Side-chain changes in a minibinder against a DUF416 family protein

A glutamate on one helix of the target, a DUF416 family protein from Xanthomonadaceae, formed a meeting point for basic, aromatic and proline side chains of a 65-residue minibinder. The rest of the site mixed further acidic residues with nonpolar helical surfaces and adjoining loops.

Target sequence: MPDWRRIAFMTYCCERMFPNYVDFSKETEFGDASVLRNSLDYIWEWIEFGKLNEDAATLVKACEKQAPDTEDFTSIYTSAALDAAAATAITINATASPTAMHLIDVASLSRDTVDLFVQFQEDIDPNDPRLEGMVCGSQLMQNELRIQKESLEFLVNLEGGRETVTKVLRARWSNLDNGSLKLAQLG

Starting binder sequence: MRIKFIRHHEERAMELFEEAKEYFGLDDVNFDQFKEYVVKEKGFPPTAALRYWTAVRFVKARLAQ

Predicted complex (target, then binder):
Amino acid sequence: MPDWRRIAFMTYCCERMFPNYVDFSKETEFGDASVLRNSLDYIWEWIEFGKLNEDAATLVKACEKQAPDTEDFTSIYTSAALDAAAATAITINATASPTAMHLIDVASLSRDTVDLFVQFQEDIDPNDPRLEGMVCGSQLMQNELRIQKESLEFLVNLEGGRETVTKVLRARWSNLDNGSLKLAQLG
Amino acid sequence: MRIKFIRHHEERAMELFEEAKEYFGLDDVNFDQFKEYVVKEKGFPPTAALRYWTAVRFVKARLAQ
Repeated sequence: MPDWRRIAFMTYCCERMFPNYVDFSKETEFGDASVLRNSLDYIWEWIEFGKLNEDAATLVKACEKQAPDTEDFTSIYTSAALDAAAATAITINATASPTAMHLIDVASLSRDTVDLFVQFQEDIDPNDPRLEGMVCGSQLMQNELRIQKESLEFLVNLEGGRETVTKVLRARWSNLDNGSLKLAQLG
Repeated sequence: MRIKFIRHHEERAMELFEEAKEYFGLDDVNFDQFKEYVVKEKGFPPTAALRYWTAVRFVKARLAQ
């Protein structure tokens, strides 16, 4: 799978994490969600055209400033906000160094965000030896794992010109109403 | 590789884990002991205890691979 498709997968992970940052920022009045949104839009331009239209180091530093310190906040979205900023920064770095991409790191951050949130939402005892099974069996985690698998398979099998395909991806995967910590009402 | 500021969070979590072991004089601690140290001695929010404990779990899982 070519570099721009790997970065598209990472960007989709970031797009699902971005609404969690917005929720954190609204709840706490901390940070500036537009910094992450702008960074994602620059990454989509790189996916489409092969050019990052801002300095990567500048964007990474801007994302770093938006990352909350865990010690300062009681919000259950605190780690989700930290993870969203980190995943966005990693994806920016991948555009600047396409041979050093860490798709696994971004996918892991997206899953780790869901793991912690499920523990809070379901009031799981962290000492319970069944913790991993309970988290893995949750609807939120099953949904995240399914999306990661399906989106990766979609990108591997994708055909067409890069610019045309990127417009389709952006229409489907950018600016989501609901992030990785919300489900549509399903039974 | 993880970015600097997420790696700092994980390193902080492991530091707190070692501090909790030293505080109780034990070779290992469970979550209740870790939470007691982090909340009562460090003054952090109770939700930070679960966030740091979960980071410890993720670091240990990666080291076991």

All structures and effects on binding described here were computed, not measured. Each variant was made from the best design so far, called the baseline, and compared with it.

1. When binder Pro45 was changed to Asn, predicted recognition of the target improved. In the loop before helix 3, proline had rested against target Glu71 and Thr74. Asparagine kept the Thr74 contact and hydrogen-bonded to the backbone of target Phe73. Either that bond or release from proline's rigid ring may have helped. Asn45 entered the baseline.

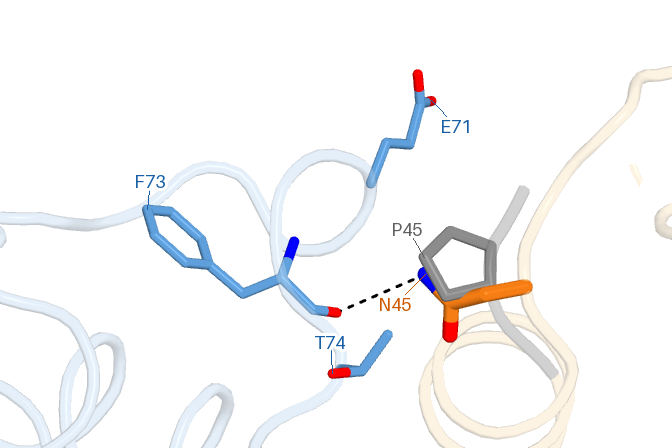
Binder Pro45 to Asn, with the old side chain in gray, the new one in orange, and target Glu71, Phe73 and Thr74 in blue. Dashes in these pictures mark polar contacts in a single prediction; the description keeps to bonds found in a majority of the models.

2. The pairing of binder Asn30 to Asp with Thr54 to Phe was a heavy loser for predicted binding. Loop residue 30 still touched target Asn127. On helix 3, phenylalanine kept threonine's contact with target Leu116 but lost its hydrogen bond to Gln119 and lay against Asp112 and Asp115. A bulky ring may have suited this polar spot poorly, although neither change was tested alone. Both were discarded.

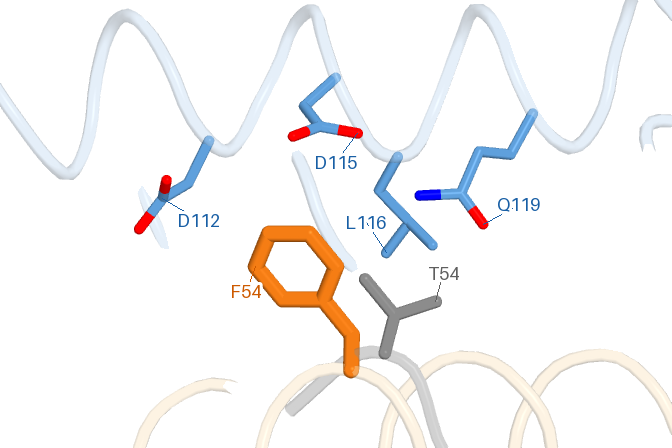
Binder Thr54 to Phe, beside target Asp112, Asp115, Leu116 and Gln119.

3. As a result of changing binder Arg51 to Ser, predicted affinity increased. Arginine had reached from helix 3 to hydrogen-bond with the target backbone at Thr70, Phe73 and Ser75, whereas serine only grazed Thr70, Ser79 and Leu116. Binder His9 meanwhile regained a hydrogen bond to target Thr70. Accommodating a long, charged side chain perhaps cost more than its bonds repaid. Ser51 was carried forward.

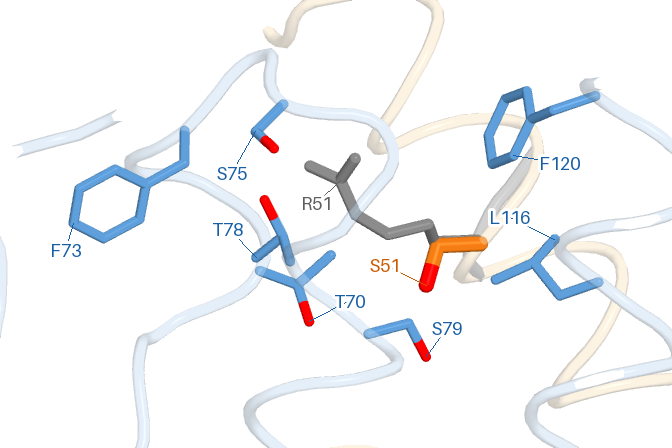
Binder Arg51 to Ser, among target residues including Thr70, Phe73, Ser75, Ser79 and Leu116.

4. With binder Phe31 changed to Trp, recognition was predicted to continue essentially unaltered. Both residues, on helix 2, lay against target Pro126 and made a backbone hydrogen bond to Asn127. The larger ring also touched Asn127, while binder Asn30 lost its contact there. Either aromatic side chain seemed able to cover the proline, and the baseline kept Phe31.

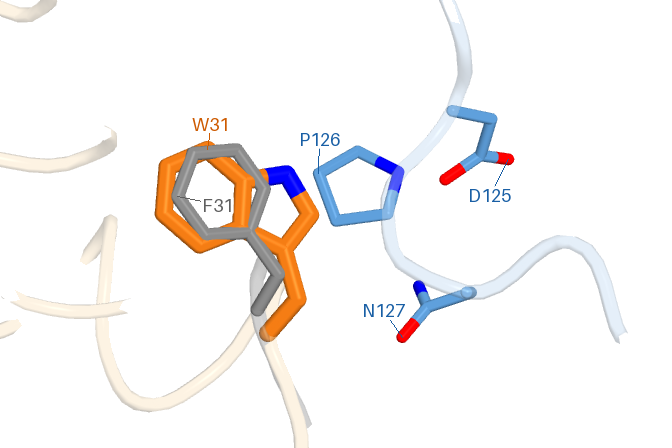
Binder Phe31 to Trp, beside target Asp125, Pro126 and Asn127.

5. Binder Arg12 to Glu was roughly neutral for modelled binding. This helix 1 change replaced a salt bridge to target Glu71 with a close approach of like charges, normally an unfavorable exchange. A new salt bridge between binder Lys4 and target Asp105 may have compensated, or the original pair may have contributed little. Arg12 stayed.

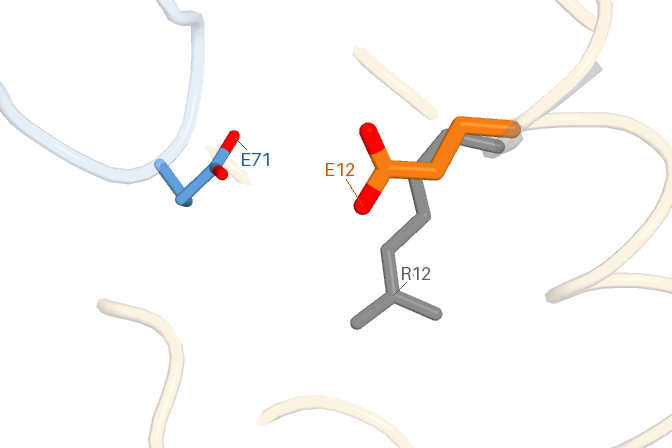
Binder Arg12 to Glu, beside target Glu71.

6. After binder Phe31 was changed to Met and Ser51 to Lys, predicted affinity fell sharply. In the baseline, Phe31 had covered target Pro126, and Ser51 had sat lightly by target Thr70, Ser79 and Leu116. The variant could not be placed reliably on the target, so its contacts offered no explanation. Losing the ring and restoring a long, charged side chain were both plausible costs. Neither change was kept.

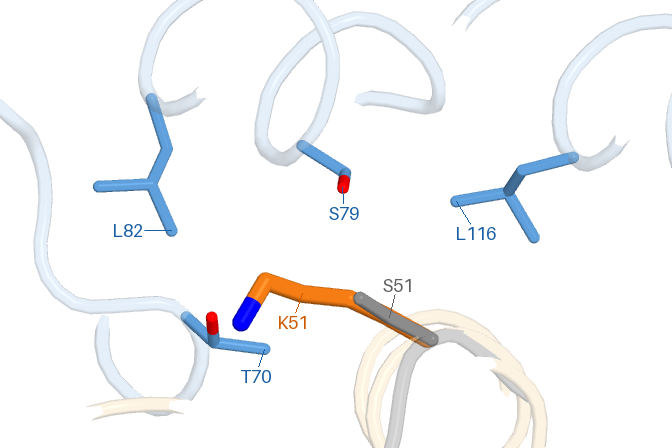
Binder Ser51 to Lys, with the variant overlaid on the earlier design's pose, near target Thr70, Ser79, Leu82 and Leu116.

7. When binder Phe58 was changed to Glu, computed recognition deteriorated. The ring on helix 3 had lain across target Asp112 and Asp115. Glutamate still touched Asp112 but brought its negative charge close to both aspartates, making repulsion a likely cause, perhaps together with loss of the broad ring surface. Phe58 remained.

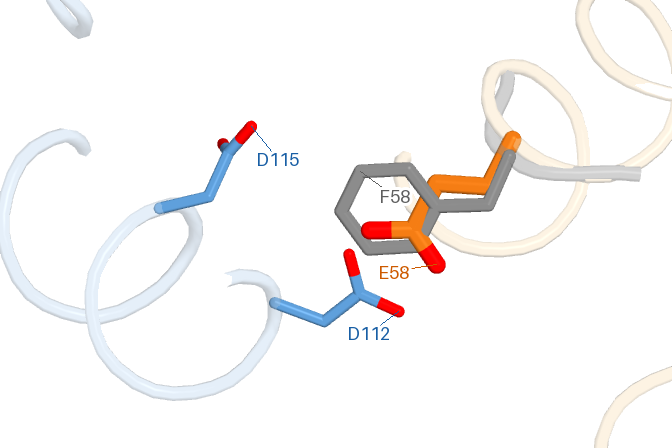
Binder Phe58 to Glu, beside target Asp112 and Asp115.

8. Binder Asp32 to Asn, together with Phe58 to Tyr, was a loser for predicted binding. On helix 2, the aspartate's hydrogen bond to target Asn127 dwindled to a faint contact. Tyrosine preserved the packing against target Asp112 and Asp115 and added a hydrogen bond to the latter, but binder Thr54 lost touch with target Leu116. The looser hold on Asn127 may have outweighed the new bond, though the two effects could not be separated. The baseline stood.

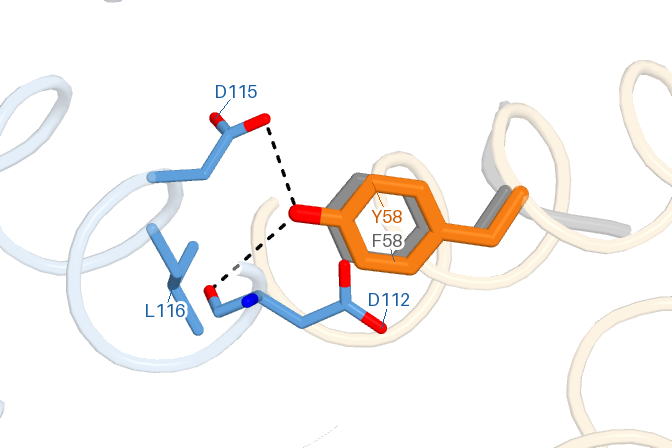
Binder Phe58 to Tyr, beside target Asp112, Asp115 and Leu116.

9. Following the change of binder His9 to Tyr, expected affinity held about level. Tyrosine on helix 1 packed against target Thr70 and Leu82 as histidine had, but without the hydrogen bond to Thr70. This suggested that a ring filling the space mattered more than that particular bond. His9 was retained.

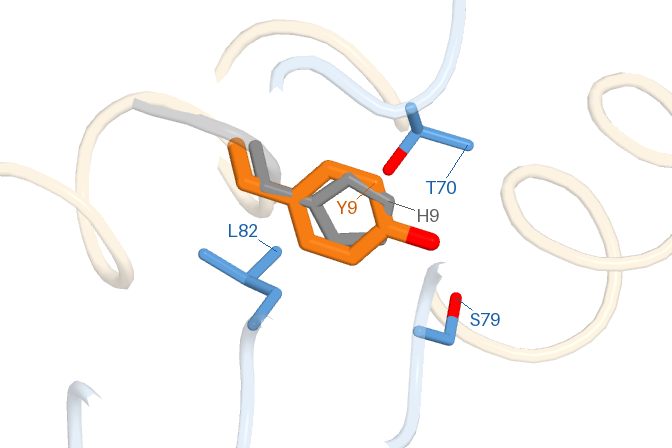
Binder His9 to Tyr, beside target Thr70, Ser79 and Leu82.

10. With binder Met1 changed to Leu, modelled recognition remained much the same. Both residues rested against target His102 from the very start of the binder chain. Chain ends are often mobile, which may explain why two similarly sized nonpolar side chains served equally well. The change was not adopted.

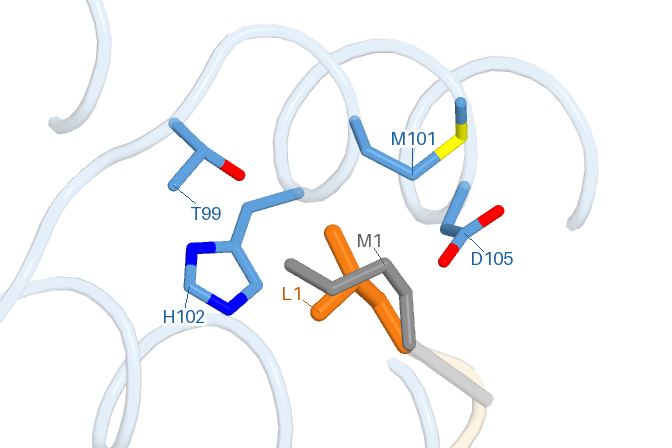
Binder Met1 to Leu, near target Thr99, Met101, His102 and Asp105.

11. The combination of binder Ile3 to His and Phe44 to Ile was a winner for predicted binding. In the opening loop, Ile3 had touched target Ala86 and Ala89. Histidine packed against target Ala86, Ile90 and Glu64 and hydrogen-bonded to the glutamate, while binder Phe5 lost contact with target Leu82, Ala85 and Ala86. Loop residue 44 still met target Glu71. A polar ring plausibly suited the border between acidic and nonpolar surface, but the credit belonged to the pair. Both joined the baseline.

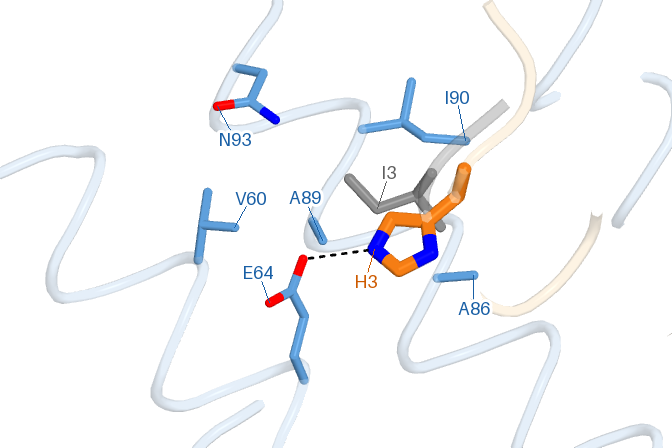
Binder Ile3 to His, among target residues including Glu64, Ala86, Ala89 and Ile90.

12. As a result of changing binder Ala48 to Tyr and Arg57 to Asn, both on helix 3, computed affinity decreased greatly. Where alanine had simply touched target Thr70, tyrosine hydrogen-bonded to the backbone of Thr70, Phe73 and Thr74, but binder Thr47 lost its own bond to Thr74. Asparagine made no lasting contact, giving up arginine's salt bridges to target Asp115 and Glu132 and its packing against Leu131. Lost charge pairing, crowding by tyrosine, or both could have been responsible. The pair was dropped.

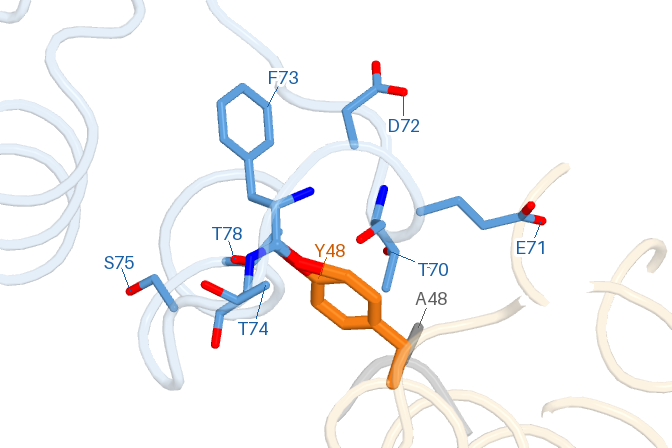
Binder Ala48 to Tyr, among target residues including Thr70, Glu71, Phe73, Thr74 and Thr78.

13. When binder Phe31 was changed to Leu, predicted recognition declined. Leucine preserved both the contact with target Pro126 and the backbone hydrogen bond to Asn127, so the contacts alone did not explain the result. Given the tolerance of tryptophan, a reasonable inference was that a flat aromatic face fitted proline better than a branched chain did. Phe31 stayed.

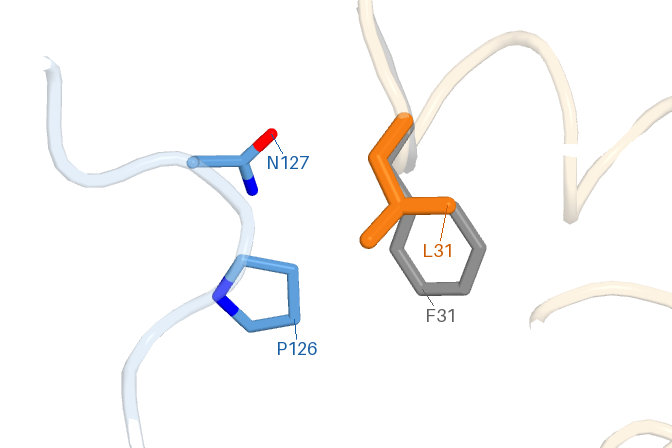
Binder Phe31 to Leu, beside target Pro126 and Asn127.

14. Binder Phe5 to Tyr, combined with Phe31 to Val, counted as a loss for modelled binding. On helix 1, tyrosine kept the contacts with target Glu64 and Ala67. Valine touched target Pro126 and Asn127 but lacked the backbone hydrogen bond, and binder Asn30 also lost contact with Asn127. This fitted an aromatic preference at position 31, although a cost from Tyr5 could not be excluded. Neither was carried forward.

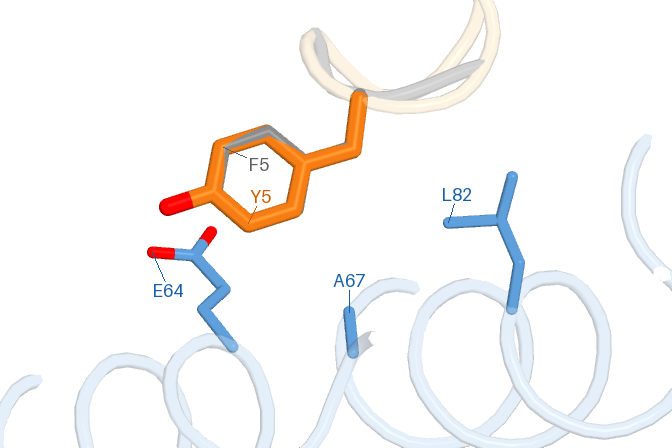
Binder Phe5 to Tyr, beside target Glu64, Ala67 and Leu82.

15. After binder Arg2 was changed to Met and Asn45 to Leu, predicted affinity roughly held. In the opening loop, methionine settled against target Asp105 and Leu109, which arginine had only brushed. Leucine kept the contact with target Thr74 but lost the bond to the Phe73 backbone. Unless methionine offset that loss, the gain in variant 1 may have owed more to removing proline than to adding a bond. The baseline was unchanged.

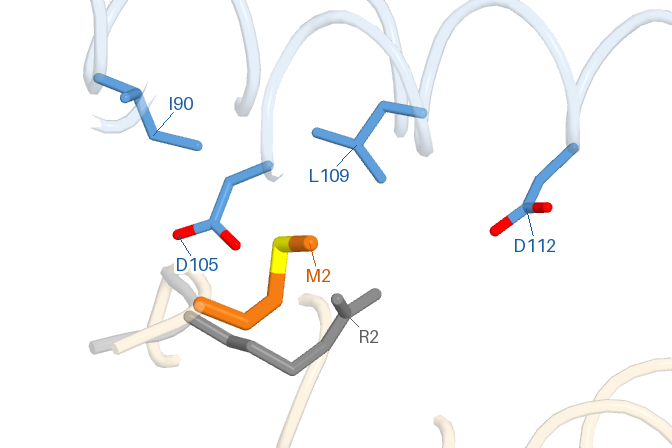
Binder Arg2 to Met, near target Ile90, Asp105, Leu109 and Asp112.

16. With binder Leu50 changed to Arg and Tyr52 to Gln, both on helix 3, recognition was expected to continue much as before. Arginine kept leucine's contacts with target Phe120 and Pro126, lost Leu116, and hydrogen-bonded to Gln119 and the Ile124 backbone. Glutamine preserved tyrosine's bond to target Glu71 but not its packing against Thr70 and Glu71. New polar bonds may have balanced the lost packing. Neither change was adopted.

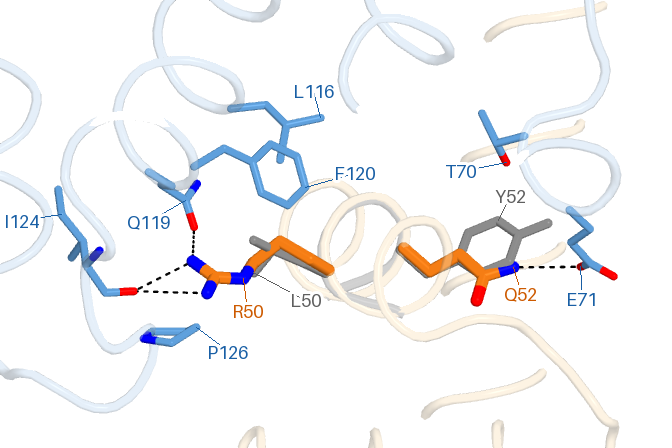
Binder Leu50 to Arg and Tyr52 to Gln, with target Thr70, Glu71, Leu116, Gln119, Phe120, Ile124 and Pro126.

The best design overall was variant 11, which carried Ile3 to His, Phe44 to Ile, Pro45 to Asn and Arg51 to Ser. Its predicted binding was far better than that of the starting design, and its interface was modelled with confidence.

Final binder sequence: MRHKFIRHHEERAMELFEEAKEYFGLDDVNFDQFKEYVVKEKGINPTAALSYWTAVRFVKARLAQ

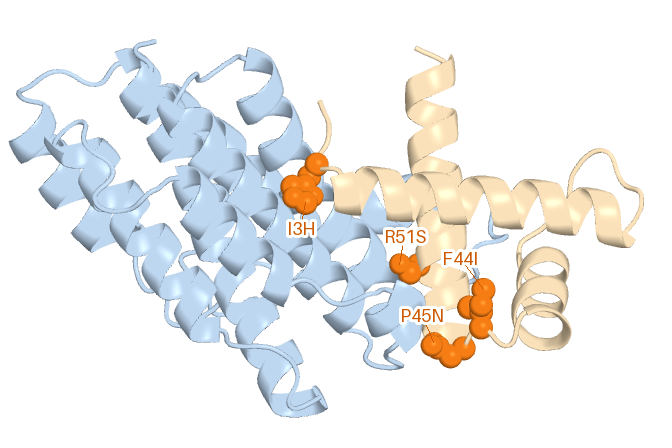
The whole final complex, with the target in pale blue, the binder in pale orange, and side chains that differ from the start as orange spheres.

Taken together, the predictions favored an aromatic residue at binder position 31 against target Pro126, with binder Asp32 bonding to target Asn127 alongside. On helix 3 they favored a small serine over arginine at 51, and phenylalanine over glutamate at 58, opposite target Asp112 and Asp115. In the preceding loop, asparagine was preferred to proline at 45. Paired changes gave less direct support to binder Thr54 bonding with target Gln119, binder Arg57 pairing with target Asp115 and Glu132, and binder His3 and Ile44 meeting target Glu64 and Glu71, respectively. Binder positions 1, 2, 9, 12, 50 and 52 tolerated the replacements tried.

The predictions argued against an aliphatic side chain at 31 and an acid at 58 and, less certainly, against lysine at 51, large rings at 48 or 54, and removal of the charge at 57. They favored a good match of size and chemistry at each position, since additional hydrogen bonds did not reliably improve modelled binding.